A nanobody against an ArsR/SmtB family transcription factor

How does a binder hold on to a surface where greasy side chains and charged ones sit side by side? Covering the first is usually favorable, while covering the second takes away their water, and something has to replace it. That is the problem at this largely helical site on an ArsR/SmtB family transcription factor from the Rhizobium/Agrobacterium group. Every structure and outcome here is a model prediction, and experiments might say otherwise.

Here is the target: MTDRFDEKARLLASMSNAARLRLLIFIVEGELSVGALAARVGISQSALSQHLAKLRDSKLVTTRRDAQTVYYRCDHVGVQKILHILGEIALPQGDGGSTGAQDVRRPVRPTVSRKRTHKPSLAS

And here is the starting nanobody: QVQLQESGGGLVQAGGSLRLSCAASGRTSSLVKMGWFRQAPGKEREFVATVNRNYGTTVYADFVKGRFTLSRDNAKNMVYLQMNSLKPEDTAVYYCGASTRIGRAPDEELYDYWGQGTQVTVSS

Computed backbone of the complex, before any changes:
């Protein structure tokens, strides 16, 4: 019988990394390809693959294929609730999130939702 | 207990630009997401773009293809939709929506508050 604390600790451990938190933020609200995630998080695709493998092993993310592209998404309610609470924790102004939203002329190219029949997962 | 007011709609020639604004008032501290949907006559309302208030992440519908840019001003509880390269197909009533929950941005059911809409008409 798995201890409830063991399960909660595994969830938190899977999320306890700056890169993994950032990629989860991007995919709880939409789907992204591996390439798009790497660009947004600012890490190599090799490093991203390792982080995504950890999240898949913890069952926090799911994948979809559209031809040769793999998209990732996160529908995990626990992750969504934790990210919501983390967003309410006071952080210094000028955090990267606030700055990115204010740049109308040169935004980080936002996620294009592939709502038309394809919601692929990120590469494993 | 949140009110949303759109502005900036109007008539424009194909290829032109418009900037929509949405002001939120009332108990806005609970808002997590704000964004835009649109509804053309005889069609279902469809997702256009949304921004997460805390993290600044944006999601766009596929049809946007870089033509629209969503930005925010959290101090004024405003979101803006800059619409460029407008086409007759963009003719619709544009609704501002707001949500108190993290979840998939295109899912209309997540948005608890709506404005009355602003008409955008693009003439050929």
């Amino acid at each position: 019988m798995t201890d409830r604390f063991d399960e909660k600790a595994r969830l938190l451990a899977s999320m306890s990394n700056a890169a993994r938190l950032r990629l989860l933020i991007f995919i709880v609200e939409g789907e992204l390809s591996v390439g798009a995630l790497a660009a947004r998080v600012g890490i190599s695709q090799s490093a991203l693959s390792q982080h995504l493998a950890k999240l898949r092993d913890s069952k926090l993310v799911t994948t979809r294929r559209d031809a040769q592209t793999v998209y990732y998404r996160c529908d995990h309610v626990g992750v969504q609730k934790i990210l919501h609470i983390l967003g309410e924790i006071a952080l210094p102004q000028g955090d990267g999130g606030s700055t990115g939203a204010q740049d109308v002329r040169r935004p980080v190219r936002p996620t294009v939702s592939r709502k038309r029949t394809h919601k692929p997962s990120l590469a494993s | 207990q949140v009110q949303l007011q759109e502005s900036g709609g109007g008539l424009v020639q194909a290829g032109g630009s418009l900037r929509l604004s949405c002001a939120a008032s009332g108990r806005t501290s609970s808002l997590v997401k704000m964004g835009w949907f649109r509804q053309a006559p005889g069609k279902e309302r469809e997702f256009v773009a949304t921004v997460n208030r805390n993290y600044g992440t944006t999601v766009y519908a596929d049809f946007v293809k870089g033509r629209f840019t969503l930005s925010r001003d959290n101090a004024k509880n405003m979101v803006y939709l800059q619409m460029n390269s407008l086409k007759p197909e963009d003719t619709a009533v544009y609704y501002c929506g707001a949500s108190t929950r993290i979840g998939r941005a295109p899912d209309e059911e997540l948005y608890d508050y709506w404005g009355q809409g602003t008409q955008v008409t693009v003439s050929s």

We number residues sequentially along each chain, without an antibody numbering scheme. At the start, the binder's CDR2 and CDR3 loops cover a helical patch that includes target residues I25, F26, V28, L83, H84 and G87, and all three CDRs reach the target's E29. Each design makes one mutation in the baseline, the best binder so far.

We begin in CDR2 with T57K, which ranks worse. The threonine rests against the target's I25 and F26 and hydrogen-bonds to its E29. Lysine might seem a natural partner for that glutamate, but the model can no longer place the binder reliably. A long, charged side chain probably fits poorly beside the two hydrophobic residues.

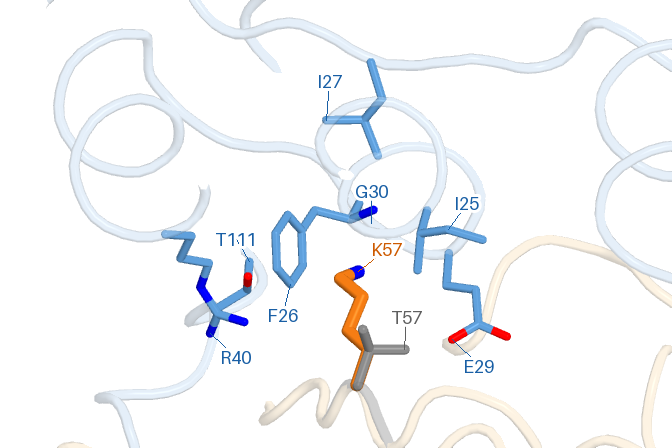
T57K laid onto the earlier pose near target I25, F26 and E29, with the old side chain gray, the new one orange and target residues blue. Throughout, dashed lines are the polar contacts of just the one model drawn; a bond that most other predictions lack is treated as absent in the text.

With A105E, in CDR3, predicted affinity is about unchanged. The alanine makes a backbone-to-backbone hydrogen bond with the target's E29, whereas the glutamate only grazes that residue as the binder settles a little differently. The contacts don't tell us why losing the bond costs so little. We keep alanine.

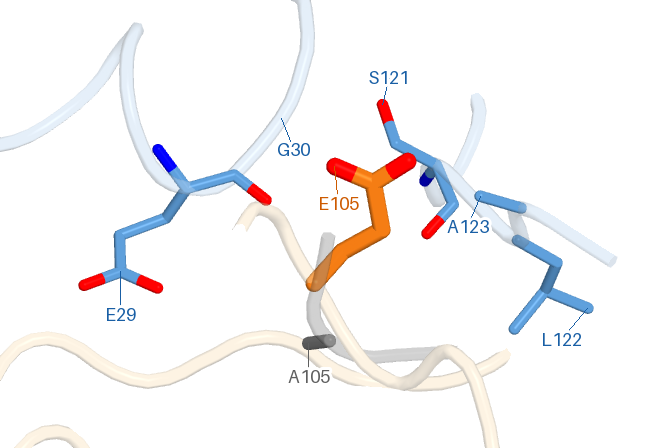
A105E near target E29 and G30, with the old binder laid onto the new pose.

I102F, also in CDR3, is predicted to be harmless, though no help. Isoleucine lies against the target's V28, Q80, L83 and H84, and after some repositioning phenylalanine meets the same residues. There seems to be room for a larger hydrophobic group but no reward for it, so isoleucine stays.

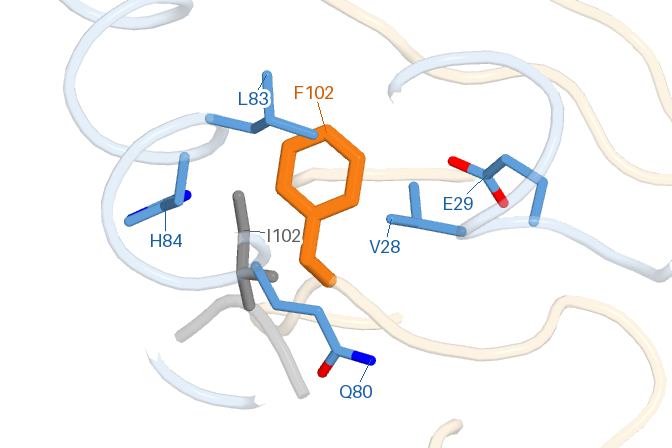
I102F among target V28, Q80, L83 and H84.

Back in CDR2, Y55V gives weaker predicted binding. The tyrosine sits against the target's I25, L83 and G87 and hydrogen-bonds to the backbone of L83 and G87. With valine, the docking becomes uncertain. Valine is hydrophobic, but presumably too short for this space, and its side chain cannot form hydrogen bonds.

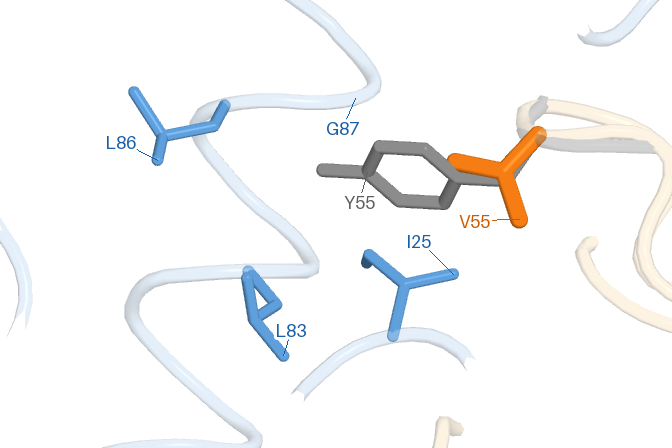
Y55V laid onto the earlier pose, beside target I25, L83, L86 and G87.

What about Y55Q? Predicted affinity decreases sharply, and again no dependable binding arrangement emerges. Glutamine can form hydrogen bonds, but it lacks the broad face that tyrosine presents to the target's I25 and L83. Polarity alone appears to be a poor substitute.

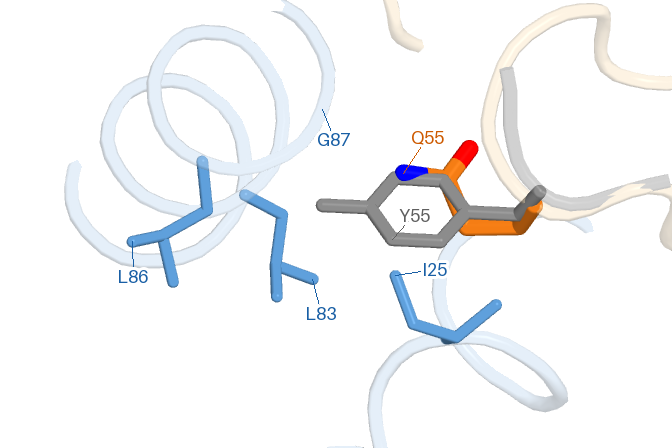
Y55Q near target I25, L83, L86 and G87, with the variant laid onto the earlier pose.

D107E, in CDR3, ranks about level with the baseline. Neither acid makes a lasting contact with the target, which may be why an extra methylene matters so little. The binder does move, and its V59 loses touch with the target's E29 at no evident cost. We leave the aspartate in place.

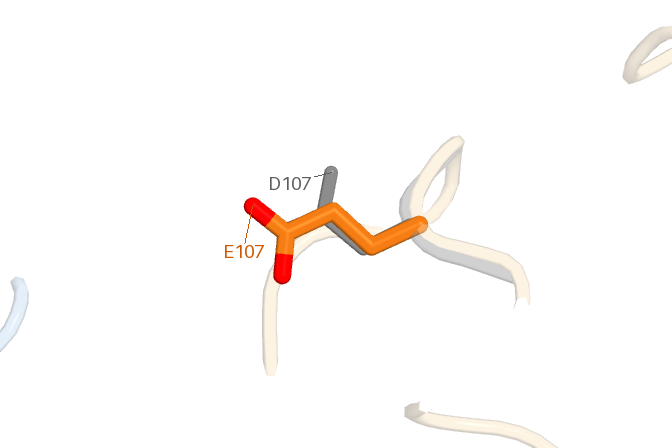
D107E with the old binder laid onto the new pose and no target residue close enough to draw.

N54G, in CDR2, leaves predicted binding about as strong as before. The asparagine leans on the target's G87, while glycine hardly reaches it, and the binder adopts a different pose. That suggests the asparagine side chain contributes little. The baseline is still the starting sequence.

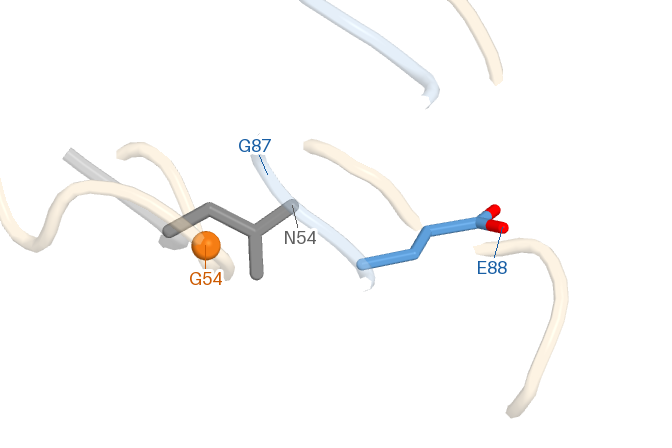
N54G beside target G87 and E88.

Next door, Y55K is far inferior by the score. The model finds no trustworthy placement, so we can only reason from what tyrosine does. A flexible chain with a charged tip would replace a flat ring beside the target's I25 and L83, and burying that charge is likely to be expensive.

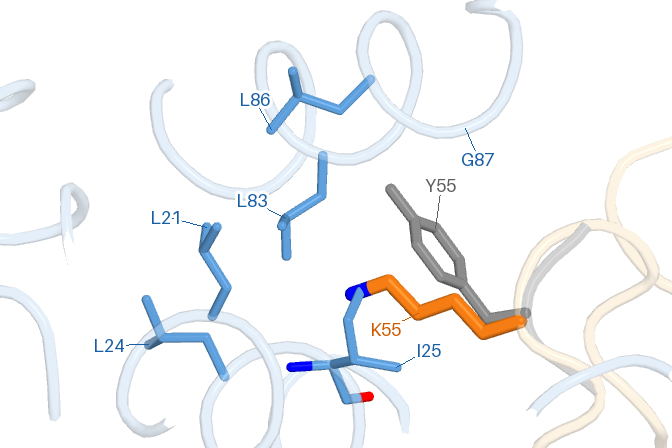
Y55K laid onto the earlier pose, among target L21, L24, I25, L83, L86 and G87.

With T100K, in CDR3, predicted affinity increases. Both threonine and lysine merely brush the target's H84, so direct contacts don't explain the gain. The binder's position changes, and the lysine may act through loop shape or longer-range electrostatics. K100 goes into the baseline.

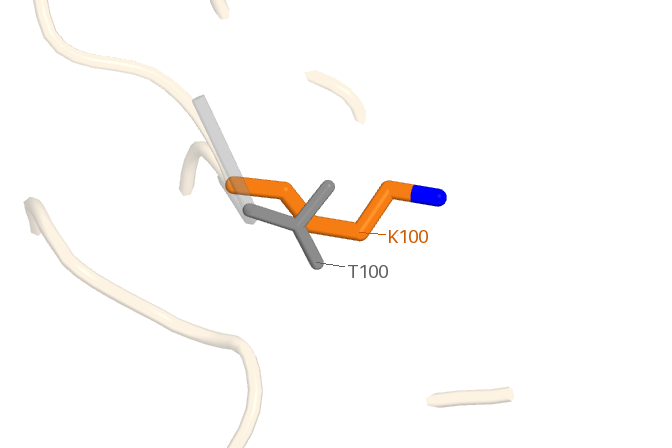
T100K, with no target residue near enough to be drawn.

N54Y ranks far better. Where asparagine meets only the target's G87, tyrosine spreads across H84, G87 and E88 as the binder adjusts. A glycine in a helix leaves a flat, open spot, and an aromatic ring is well shaped to cover it and reach the neighbors. That added coverage is the likely source of the gain, and we carry Y54 forward with K100.

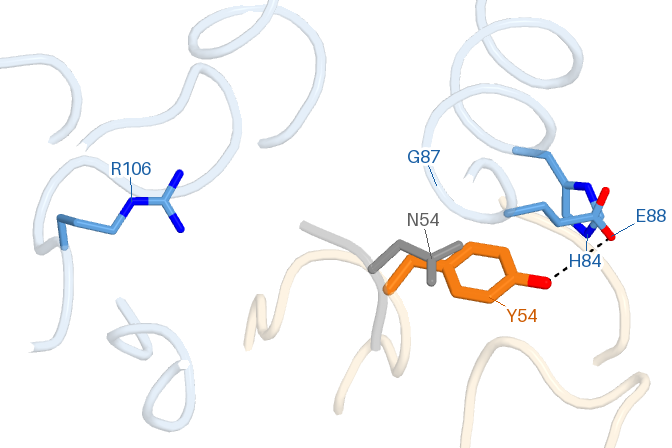
N54Y against target H84, G87 and E88.

On this new baseline, Y55F is predicted to be very harmful. The ring still contacts the target's I25, L83 and G87, and even adds L86. But without the hydroxyl, the hydrogen bonds to the backbone of L83 and G87 are gone, the binder moves, and its Y54 loses the target's H84. Taken with valine, glutamine and lysine, this suggests that position 55 needs the ring and the hydroxyl together.

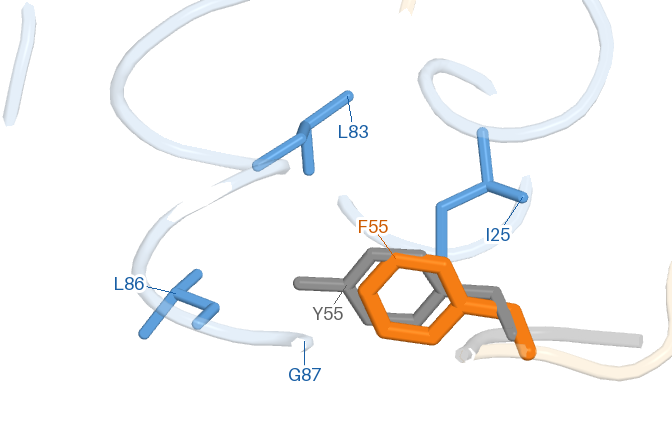
Y55F near target I25, L83, L86 and G87, with the old binder laid onto the new pose.

K100S makes predicted binding much weaker. Serine, like lysine, has only a glancing contact with the target's H84. The visible changes are elsewhere: as the binder repositions, its Y54 comes away from the target's H84 and its V59 from E29. Lysine has now outranked both threonine and serine, perhaps by indirectly supporting the way the binder sits.

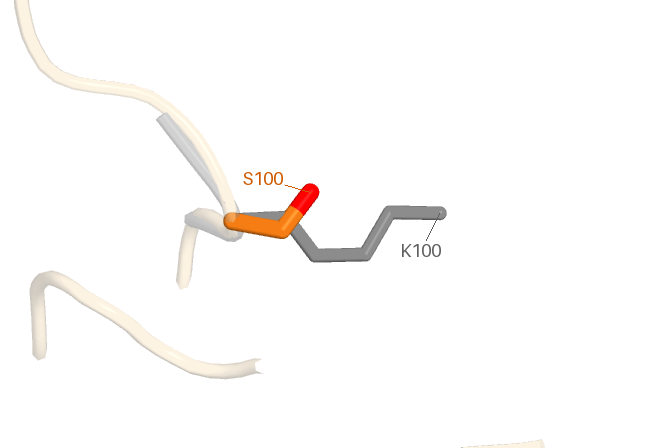
K100S, with the old binder laid onto the new pose and no target residue within drawing range.

Y54S is inferior by the score. Serine keeps the contact with the target's G87 but gives up H84 and E88, and the binder is displaced somewhat. Since asparagine and glycine also fail to span that stretch of helix, tyrosine's advantage here probably comes from its size and reach.

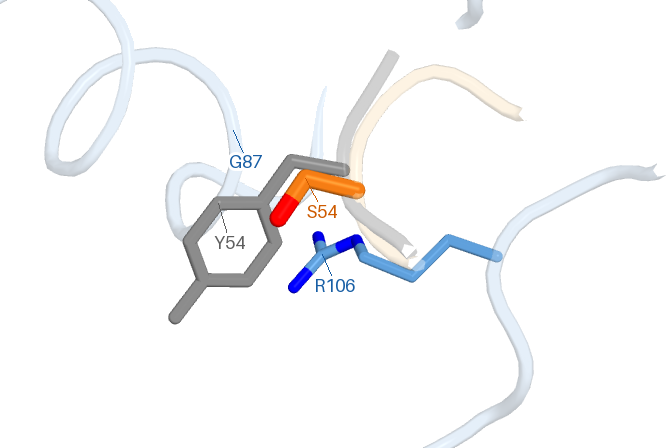
Y54S near target G87 and R106, with the old binder laid onto the new pose.

Predicted affinity decreases with N52D, in CDR2. The asparagine hydrogen-bonds to the target's E29. Aspartate has almost the same shape, but it puts a negative charge beside that glutamate, so a hydrogen bond presumably gives way to repulsion. The binder also moves, and its I102 loses contact with the target's V28.

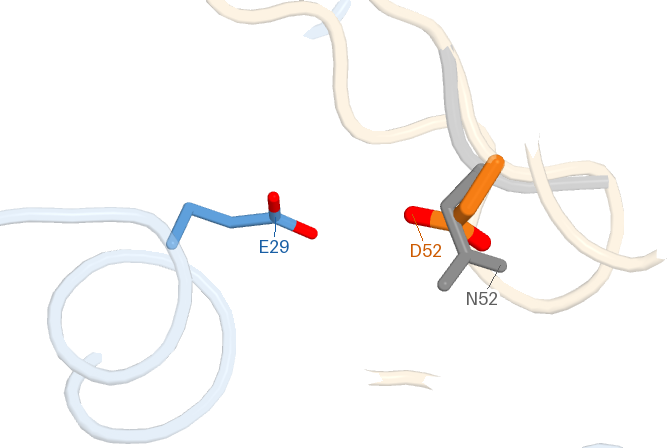
N52D next to target E29, with the old binder laid onto the new pose.

I102T ranks much worse. In this baseline, isoleucine contacts the target's V28, L83 and H84, while threonine, in an altered pose, keeps only H84. Both aliphatic partners are lost. Given that phenylalanine was tolerated, the requirement looks like hydrophobic bulk more than one exact shape.

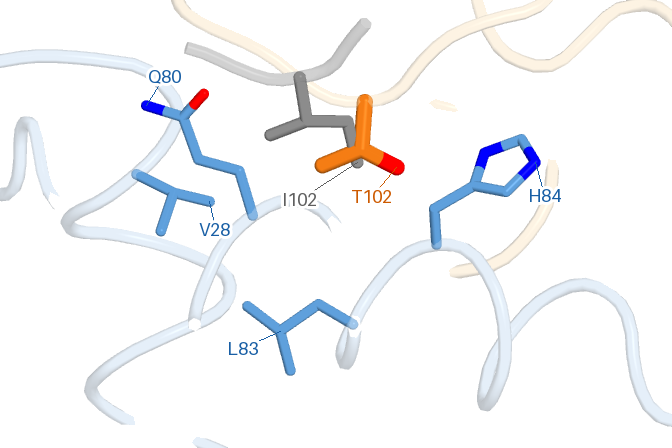
I102T with target V28, Q80, L83 and H84.

For T58P, in CDR2, predicted binding is far weaker. The threonine has only faint contact with P120 and S121 in the target's tail, yet with proline the model cannot settle on a complex. Those contacts hardly explain it. Proline removes a backbone NH and restricts the chain, so it may distort the segment that presents the binder's Y55 and T57.

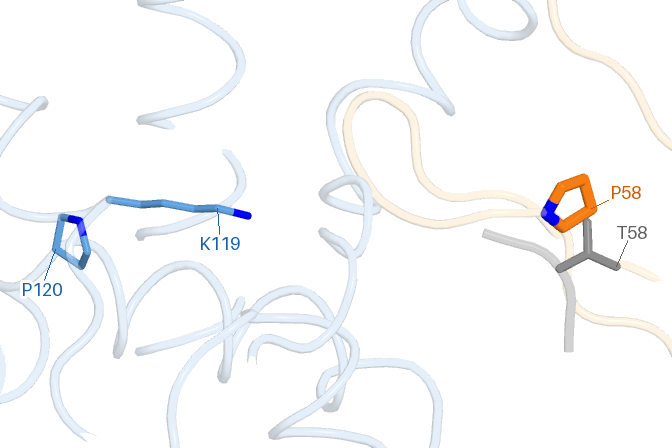
T58P near target K119 and P120.

T57V is superior by the score. In the current baseline, the threonine contacts only the target's F26 and no longer has its starting hydrogen bond to E29. Valine swaps the hydroxyl for a methyl and, with some movement of the binder, meets I25, F26 and E29. A compact nonpolar group seems to suit this spot, which also fits the poor result with lysine. V57 joins the baseline.

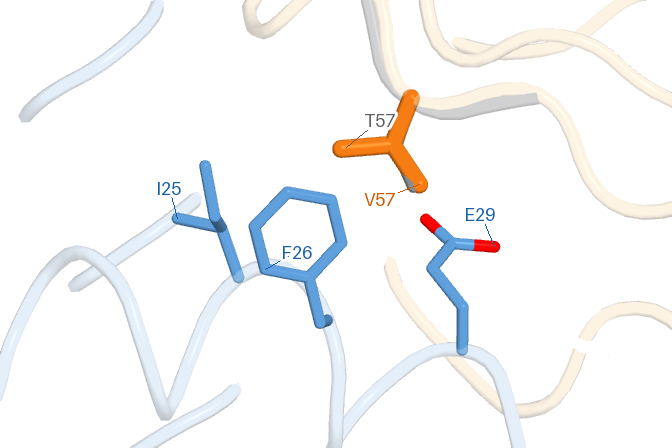
T57V against target I25, F26 and E29, with the old binder laid onto the new pose.

A105V brings a large decrease in predicted affinity. The backbone hydrogen bond with the target's E29 survives, and valine adds contact with that residue, so the contacts don't account for the loss. The binder does shift. Since the longer glutamate was tolerated, size alone is an unlikely cause, and branching close to the backbone may be what strains the loop. Alanine stays.

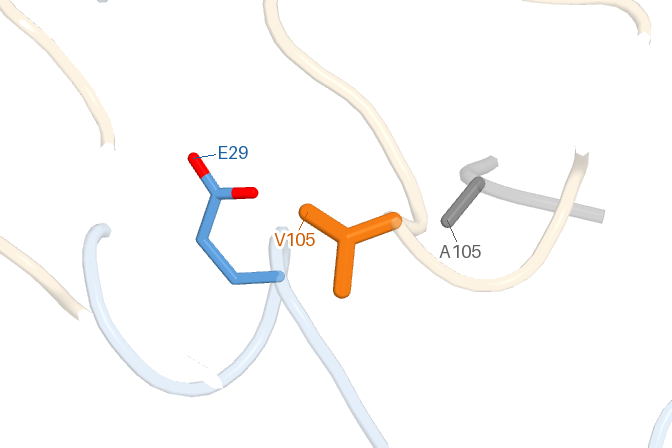
A105V beside target E29.

The best design overall therefore carries N54Y, T57V and T100K. It ranks far better than the start, and its interface is predicted with confidence.

Its sequence is: QVQLQESGGGLVQAGGSLRLSCAASGRTSSLVKMGWFRQAPGKEREFVATVNRYYGVTVYADFVKGRFTLSRDNAKNMVYLQMNSLKPEDTAVYYCGASKRIGRAPDEELYDYWGQGTQVTVSS

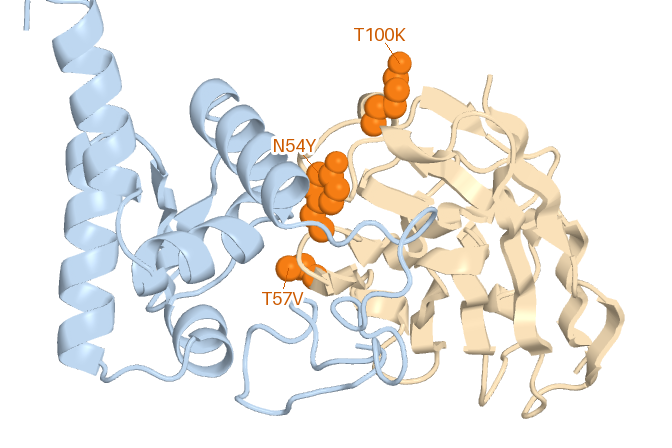
The whole final complex, with the target pale blue, the binder pale orange and the side chains that differ from the start as orange spheres.

So what does this target want from a binder? Above all, the predictions favor tyrosine at binder position 55, with a ring against the target's I25 and L83 and hydrogen bonds to the backbone of L83 and G87. They favor another tyrosine at 54, which in the final model covers the target's H84, G87, E88 and L91. Position 57 does best with a compact nonpolar side chain against the target's I25 and F26, and 102 with a sizable hydrophobic one against its V28 and L83. Lysine is preferred at 100, where the final model shows a backbone hydrogen bond to the target's H84, although the side chain's role remains unclear.

Around the target's E29, the favored design supplies polar partners: a hydrogen bond from binder N52, a backbone bond from A105 and a salt bridge from K33, though K33 is never varied. The predictions argue against an acid at 52, lysine at 57, proline at 58, valine at 105, and small polar residues at 54, 100 or 102. And at 55 they reject every replacement tried, even one that removes only the hydroxyl.